# Substitutions in a minibinder against a MIP18 family-like protein

The target is a bacterial MIP18 family-like domain-containing protein.

Target sequence: MSGEIQTSDDLRENIIAAIRTCFDPEIPVNVYDLGLIYGIDIDAEKNVRIDMTLTSPNCPSIESLPMEIQQKAESVDGVKSVKIELIWDPPFHTGLMSDEAKLQLGLM

Starting minibinder: SSPFNVDEFLDDNEREYRRRMRRIRRRLRAAGGDGDAAAEDARRYRQLEYNIAMLREQREAVAARRQQ

This is the structural model for those sequences.
Amino acid sequence: MSGEIQTSDDLRENIIAAIRTCFDPEIPVNVYDLGLIYGIDIDAEKNVRIDMTLTSPNCPSIESLPMEIQQKAESVDGVKSVKIELIWDPPFHTGLMSDEAKLQLGLM
Amino acid sequence: SSPFNVDEFLDDNEREYRRRMRRIRRRLRAAGGDGDAAAEDARRYRQLEYNIAMLREQREAVAARRQQ
Repeated sequence: MSGEIQTSDDLRENIIAAIRTCFDPEIPVNVYDLGLIYGIDIDAEKNVRIDMTLTSPNCPSIESLPMEIQQKAESVDGVKSVKIELIWDPPFHTGLMSDEAKLQLGLM
Repeated sequence: SSPFNVDEFLDDNEREYRRRMRRIRRRLRAAGGDGDAAAEDARRYRQLEYNIAMLREQREAVAARRQQ
């Protein structure tokens, strides 16, 4: 037996935990709870695609946040590669935030 | 590790979206244009067009910030 078998679901949870260490520079909430991550796709070889957005099309976070997210996700044990994809449809809105993020920001 | 290059990042995203659009166009031509699958392909094509337009807006914003 070659050791522990990791499923894509286990790896996804570890990637989400890594993404939760990344923060938007203007809004003091991690990017996952803020709702900027639209999807995480993991193939059989452990190549990962993360679909993300930004709060606006002219957001200066484009110059640092995708790199930070990629580096954090790449650091997860078992990940072969990470690619970030930017998506603006659907556009970001505050309804995408977790309930905890909304409470932190005073929105509920 | 290599320095992050936002220009290459934006170019890579646009290239991938254009590749997907070419595949959709081929499917739509082969299918003859009607039905639920063709409607879904047309919708996805428009979403990709929108994403490319937004990538171009980001490229403009990056260029503007470099001049400050």

All structures and binding effects here are computed predictions, untested by experiment.

## Design 1: p.Phe9Asn

Phe9, in the binder's first helix, rests against target Ile62, Pro66, Ile84 and Leu86. Would p.Phe9Asn bind better or worse than the parent, the best design so far?

Prediction: Worse than the parent. No reliable bound arrangement emerges. Small, polar asparagine probably cannot cover this hydrophobic patch.

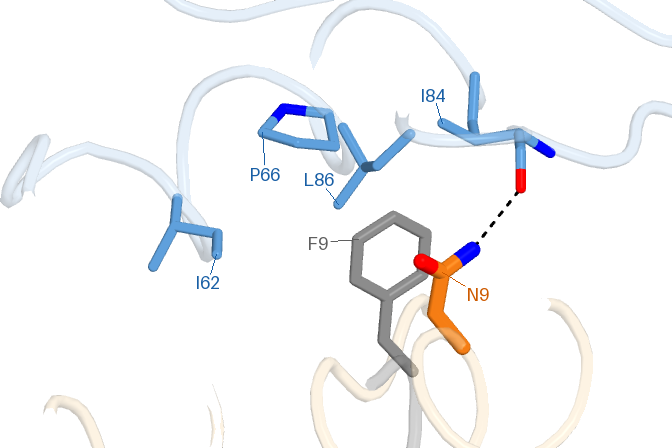
p.Phe9Asn near target Ile62, Pro66, Ile84 and Leu86, with the old side chain gray, the new one orange and target residues blue. Only one of the repeated predictions is pictured each time, with dashes for its possible hydrogen bonds; a bond that most other predictions lack is treated as absent in the text.

## Design 2: p.Arg65Ala

Arg65, in the binder's second helix, forms a salt bridge with target Glu63, hydrogen-bonds to the Asn58 backbone and touches Pro60. Does p.Arg65Ala tend to improve or spoil binding?

Prediction: It tends to spoil it badly. The binder's placement becomes uncertain, plausibly because alanine lacks arginine's reach and charge.

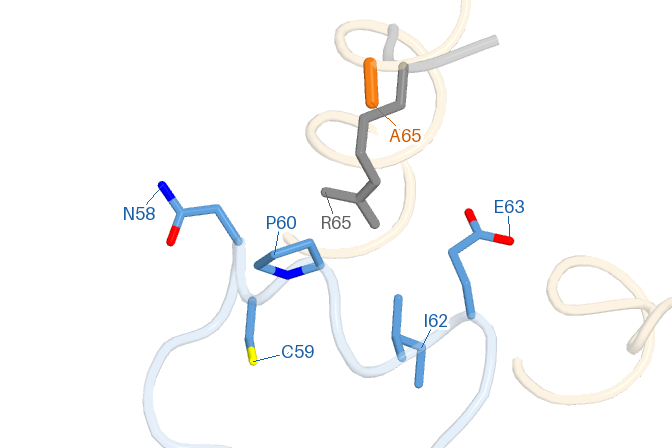
p.Arg65Ala near target Asn58, Pro60 and Glu63.

## Design 3: p.Leu55Trp

The binder's second-helix Leu55 sits against target Leu86 and Trp88. Does p.Leu55Trp hold onto the target as well as the parent?

Prediction: No, far less well. Modeling finds no dependable fit. Tryptophan is hydrophobic too, but likely too bulky here.

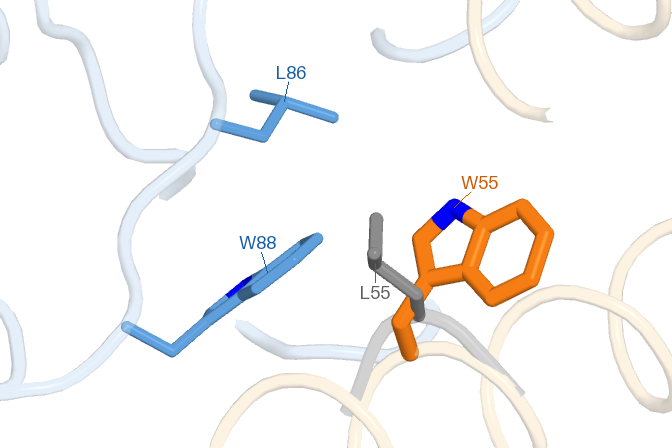
p.Leu55Trp overlaid on the parent complex, near target Leu86 and Trp88.

## Design 4: p.Phe9Tyr

Binder Phe9 covers target Ile62, Pro66, Ile84 and Leu86. In what direction, if any, would p.Phe9Tyr move binding?

Prediction: Sharply downward, with no trustworthy complex. The added hydroxyl may crowd the patch or be buried without a hydrogen-bond partner. As with asparagine, polarity seems unwelcome.

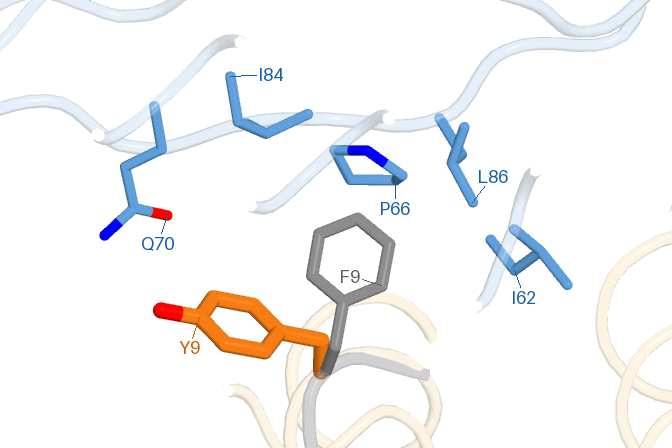
p.Phe9Tyr overlaid on the parent complex, near target Ile62, Pro66, Ile84 and Leu86.

## Design 5: p.Leu10Arg

The binder's first-helix Leu10 touches Ile62 on a target helix. Would p.Leu10Arg bind better or worse?

Prediction: Far worse. How the chains meet is left unresolved. A charged group is probably costly beside this nonpolar surface.

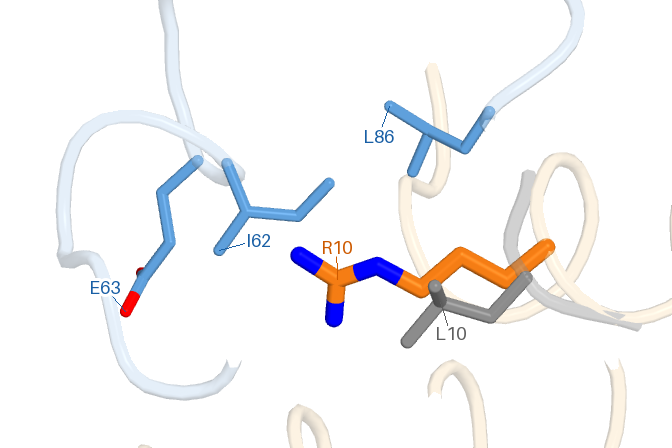
p.Leu10Arg overlaid on the parent complex, near target Ile62, Glu63 and Leu86.

## Design 6: p.Tyr17Phe

The binder's first-helix Tyr17 lies on a target strand, hydrogen-bonding to Glu85 and the Leu86 backbone. Does p.Tyr17Phe improve or spoil binding?

Prediction: It improves it, and this design becomes the parent. Phe17 settles against target Ile87. Binder Asn13 gains a hydrogen bond to the target's Ile84 backbone, although binder Glu16 nears the like-charged target Glu85 and binder Leu55 leaves target Trp88. Hydrophobic contact and the new bond may outweigh the hydroxyl's lost interactions.

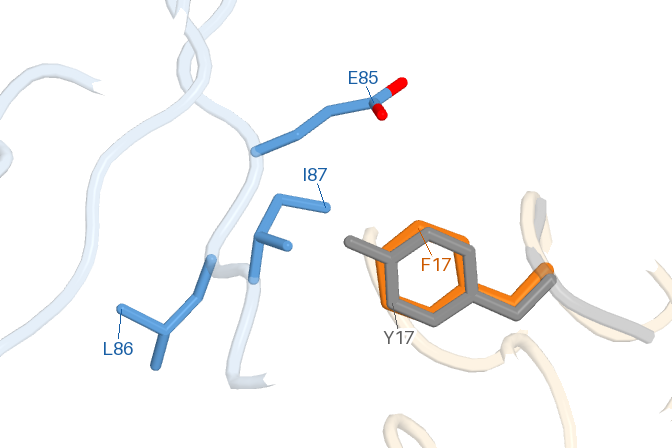
p.Tyr17Phe near target Glu85, Leu86 and Ile87.

## Design 7: p.Leu55Phe

Binder Leu55 now contacts only target Leu86. Does p.Leu55Phe hold on as well as the parent?

Prediction: No, less well. Phe55 reaches both target Leu86 and Trp88, so the contacts alone do not explain the decline. As with tryptophan, the ring may be too large.

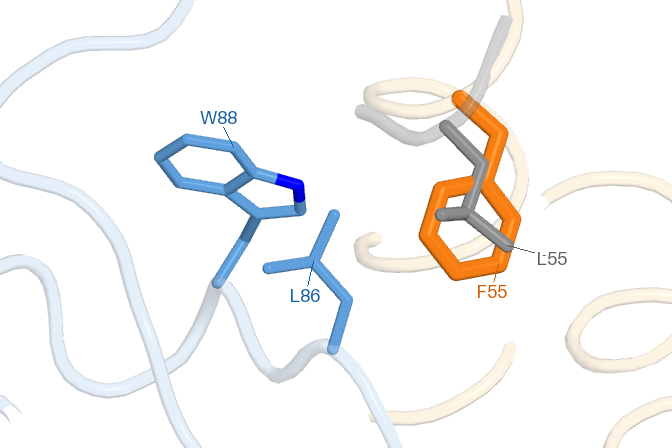
p.Leu55Phe near target Leu86 and Trp88.

## Design 8: p.Phe17Leu

Binder Phe17 leans on target Ile87. Which way, if any, would p.Phe17Leu move binding?

Prediction: Downward. Leu17 only grazes target Glu85 and misses Ile87, suggesting that hydrophobicity is insufficient without the ring's reach.

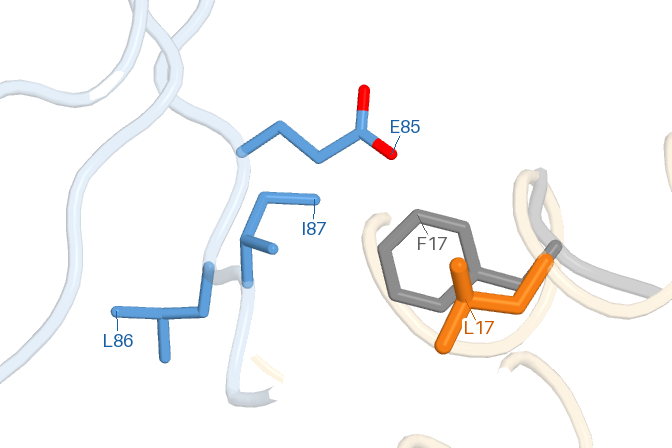
p.Phe17Leu near target Glu85 and Ile87.

## Design 9: p.Tyr50Asn

The binder's second-helix Tyr50 lies against Trp88 and Asp89 in a target loop. Would p.Tyr50Asn bind better or worse?

Prediction: Better, and it joins p.Tyr17Phe in the parent. Asn50 makes no persistent target contact. However, binder Gln47 now touches target Asp89, while binder Asn51 meets target Ile87 and hydrogen-bonds to the Leu86 backbone. Removing the ring may let these neighbors settle closer.

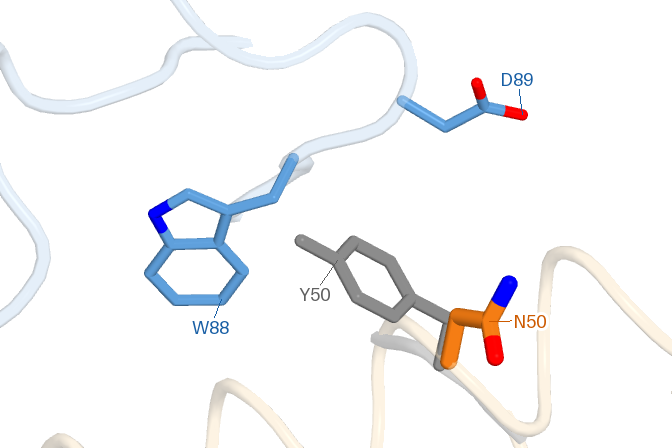
p.Tyr50Asn near target Trp88 and Asp89.

## Design 10: p.Leu55Phe

In this parent, binder Leu55 again touches both target Leu86 and Trp88. Does p.Leu55Phe improve or spoil binding here?

Prediction: It spoils it severely, leaving no credible bound position. Both aromatic replacements fare poorly, consistent with a space sized for leucine.

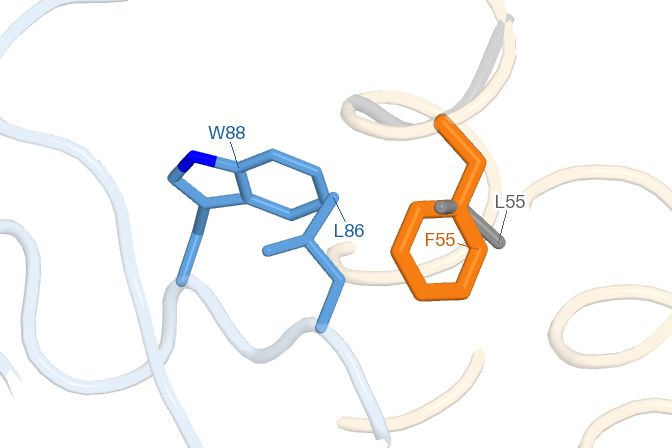
p.Leu55Phe overlaid on the parent complex, near target Leu86 and Trp88.

## Design 11: p.Phe17Ser

Binder Phe17 now spans target Glu85 and Ile87. Does p.Phe17Ser hold on as well as the parent?

Prediction: No, less well. Ser17 has no lasting target contact. Binder Asn13 loses its bond to target Ile84, and binder Asn51 leaves target Ile87. Binder Glu16 moves away from target Glu85, but that relief apparently cannot replace the ring's support along the strand.

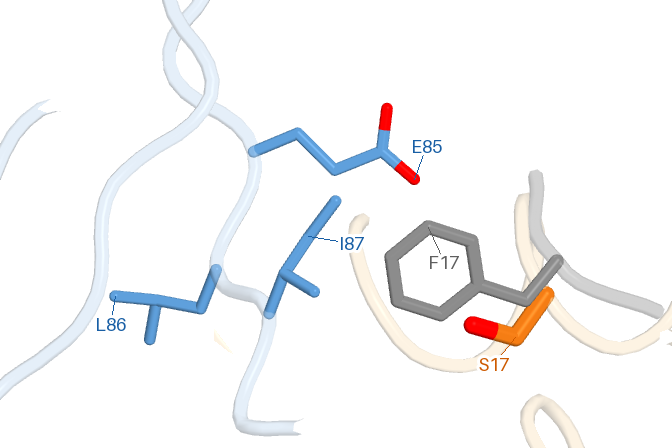
p.Phe17Ser near target Glu85 and Ile87.

## Design 12: p.Arg65Asn

Binder Arg65 touches target Pro60 and pairs with Glu63. In what direction, if any, would p.Arg65Asn move binding?

Prediction: Steeply downward, with no well-defined complex. Asparagine can hydrogen-bond but, like alanine, is short and neutral, so the salt bridge probably matters.

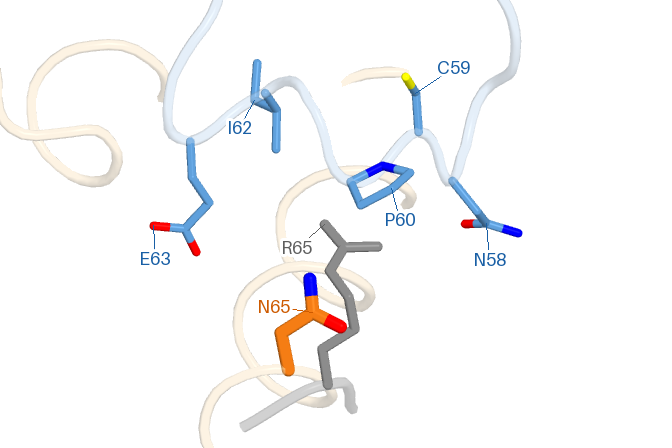
p.Arg65Asn near target Pro60 and Glu63.

## Design 13: p.Gln58Ala

The binder's second-helix Gln58 contacts target Pro57 and Trp88 and hydrogen-bonds to the Pro57 backbone. Would p.Gln58Ala bind better or worse?

Prediction: Better, so it is carried forward too. Ala58 still touches target Pro57, and binder Val6 gains contact with target Glu63. Small, helix-favoring alanine may seat more easily against the loop, making the hydrogen bond dispensable.

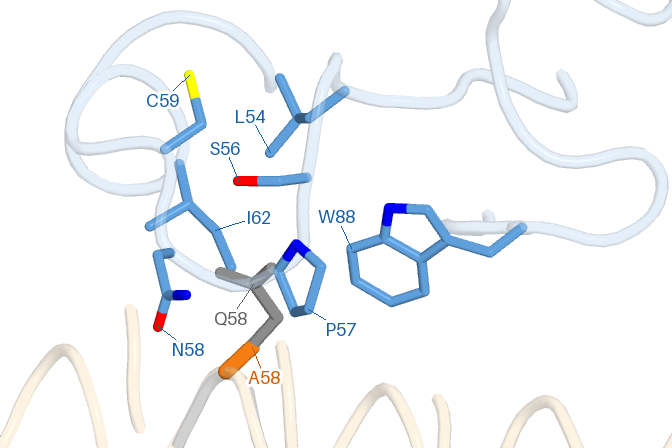
p.Gln58Ala near target Pro57 and Trp88.

## Design 14: p.Asn13Trp

The binder's first-helix Asn13 hydrogen-bonds to the target backbone at Ile84 and Leu86. Does p.Asn13Trp improve or spoil binding?

Prediction: It spoils it greatly, and the binder cannot be placed with confidence. A compact amide can donate and accept hydrogen bonds along a strand edge, whereas tryptophan probably crowds it.

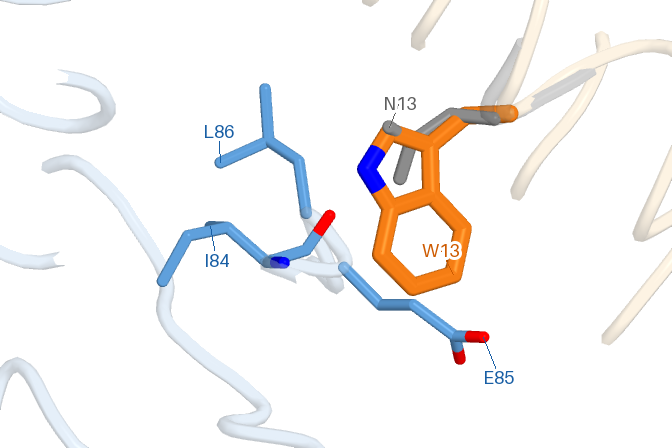
p.Asn13Trp overlaid on the parent complex, near target Ile84, Glu85 and Leu86.

## Design 15: p.Glu16Tyr

The binder's first-helix Glu16 sits near target Glu85, which is also negative. Does p.Glu16Tyr hold on as well as the parent?

Prediction: No, much less well. Tyr16 lies against target Glu85, and binder Asn50 and Asn51 gain hydrogen bonds to target Asp89. Yet binder Val6, Leu10 and Phe17 lose target Glu63, Ile62 and Ile87, respectively. The ring may displace the first helix, costing more than the repulsion it removes.

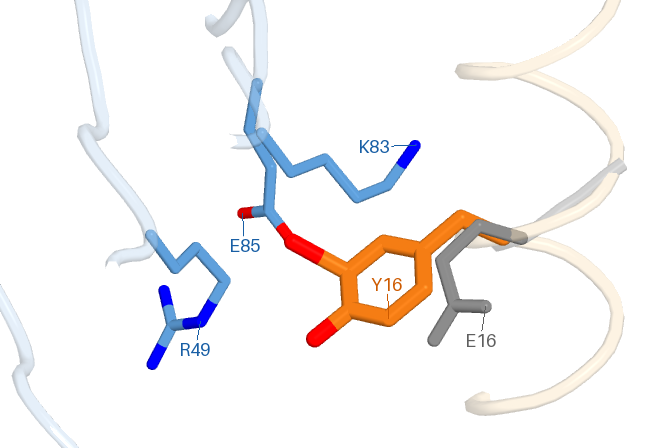
p.Glu16Tyr near target Arg49, Lys83 and Glu85.

## Design 16: p.Gln47Arg

The binder's second-helix Gln47 touches and hydrogen-bonds to target Asp89. Which way, if any, would p.Gln47Arg move binding?

Prediction: Neither way; it stays about level, and the parent is retained. Arg47 touches target Asp89 without forming a salt bridge. Binder Asn50 and Asn51 gain hydrogen bonds to that residue, while Asn51 loses its bond to target Leu86. These exchanges may roughly cancel.

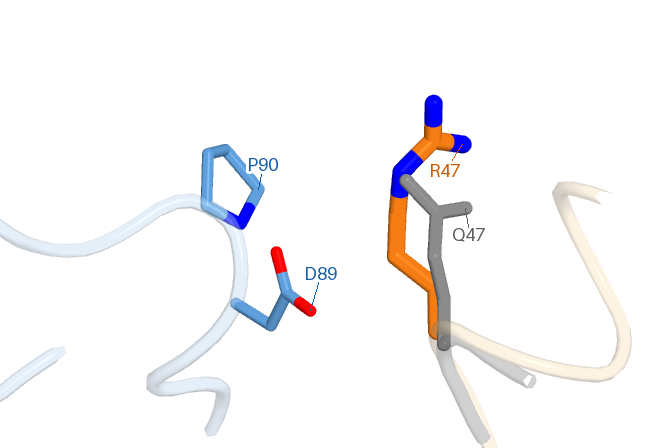
p.Gln47Arg near target Asp89 and Pro90.

## The best design and what the target favors

Design 13, combining p.Tyr17Phe, p.Tyr50Asn and p.Gln58Ala, is best overall. It is predicted to bind far better than the starting minibinder, with a confidently modeled interface.

Final sequence: SSPFNVDEFLDDNEREFRRRMRRIRRRLRAAGGDGDAAAEDARRYRQLENNIAMLREAREAVAARRQQ

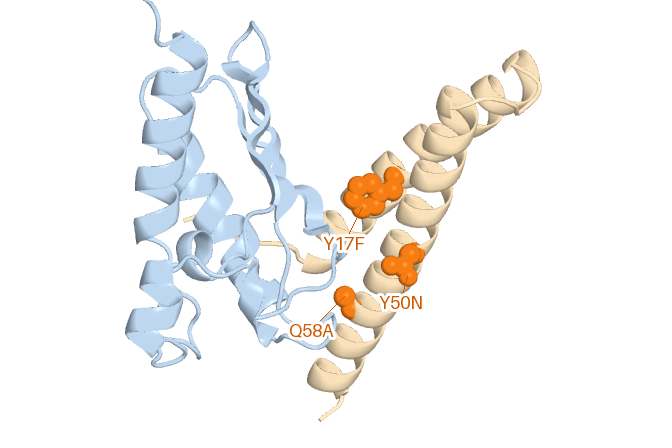
The final complex, with the target pale blue, the binder pale orange and side chains that differ from the start as orange spheres.

The predictions favor closely fitted nonpolar side chains on the target's hydrophobic surface: binder Phe9 against Pro66, Ile84 and Leu86, binder Leu10 against Ile62, binder Leu55 against Leu86 and Trp88, and binder Phe17 against Glu85 and Ile87. They also favor a compact amide at binder position 13 for the target's strand backbone, and a long, positive arginine at 65 for target Glu63. Beside the target's loops, the smaller binder residues Asn50 and Ala58 are preferred, while position 47 accepts glutamine or arginine.

The models argue against polar groups at binder position 9, arginine at 10, large rings at 13, 16 or 55, and short neutral residues at 65. At 17, phenylalanine is favored over both tyrosine and smaller side chains.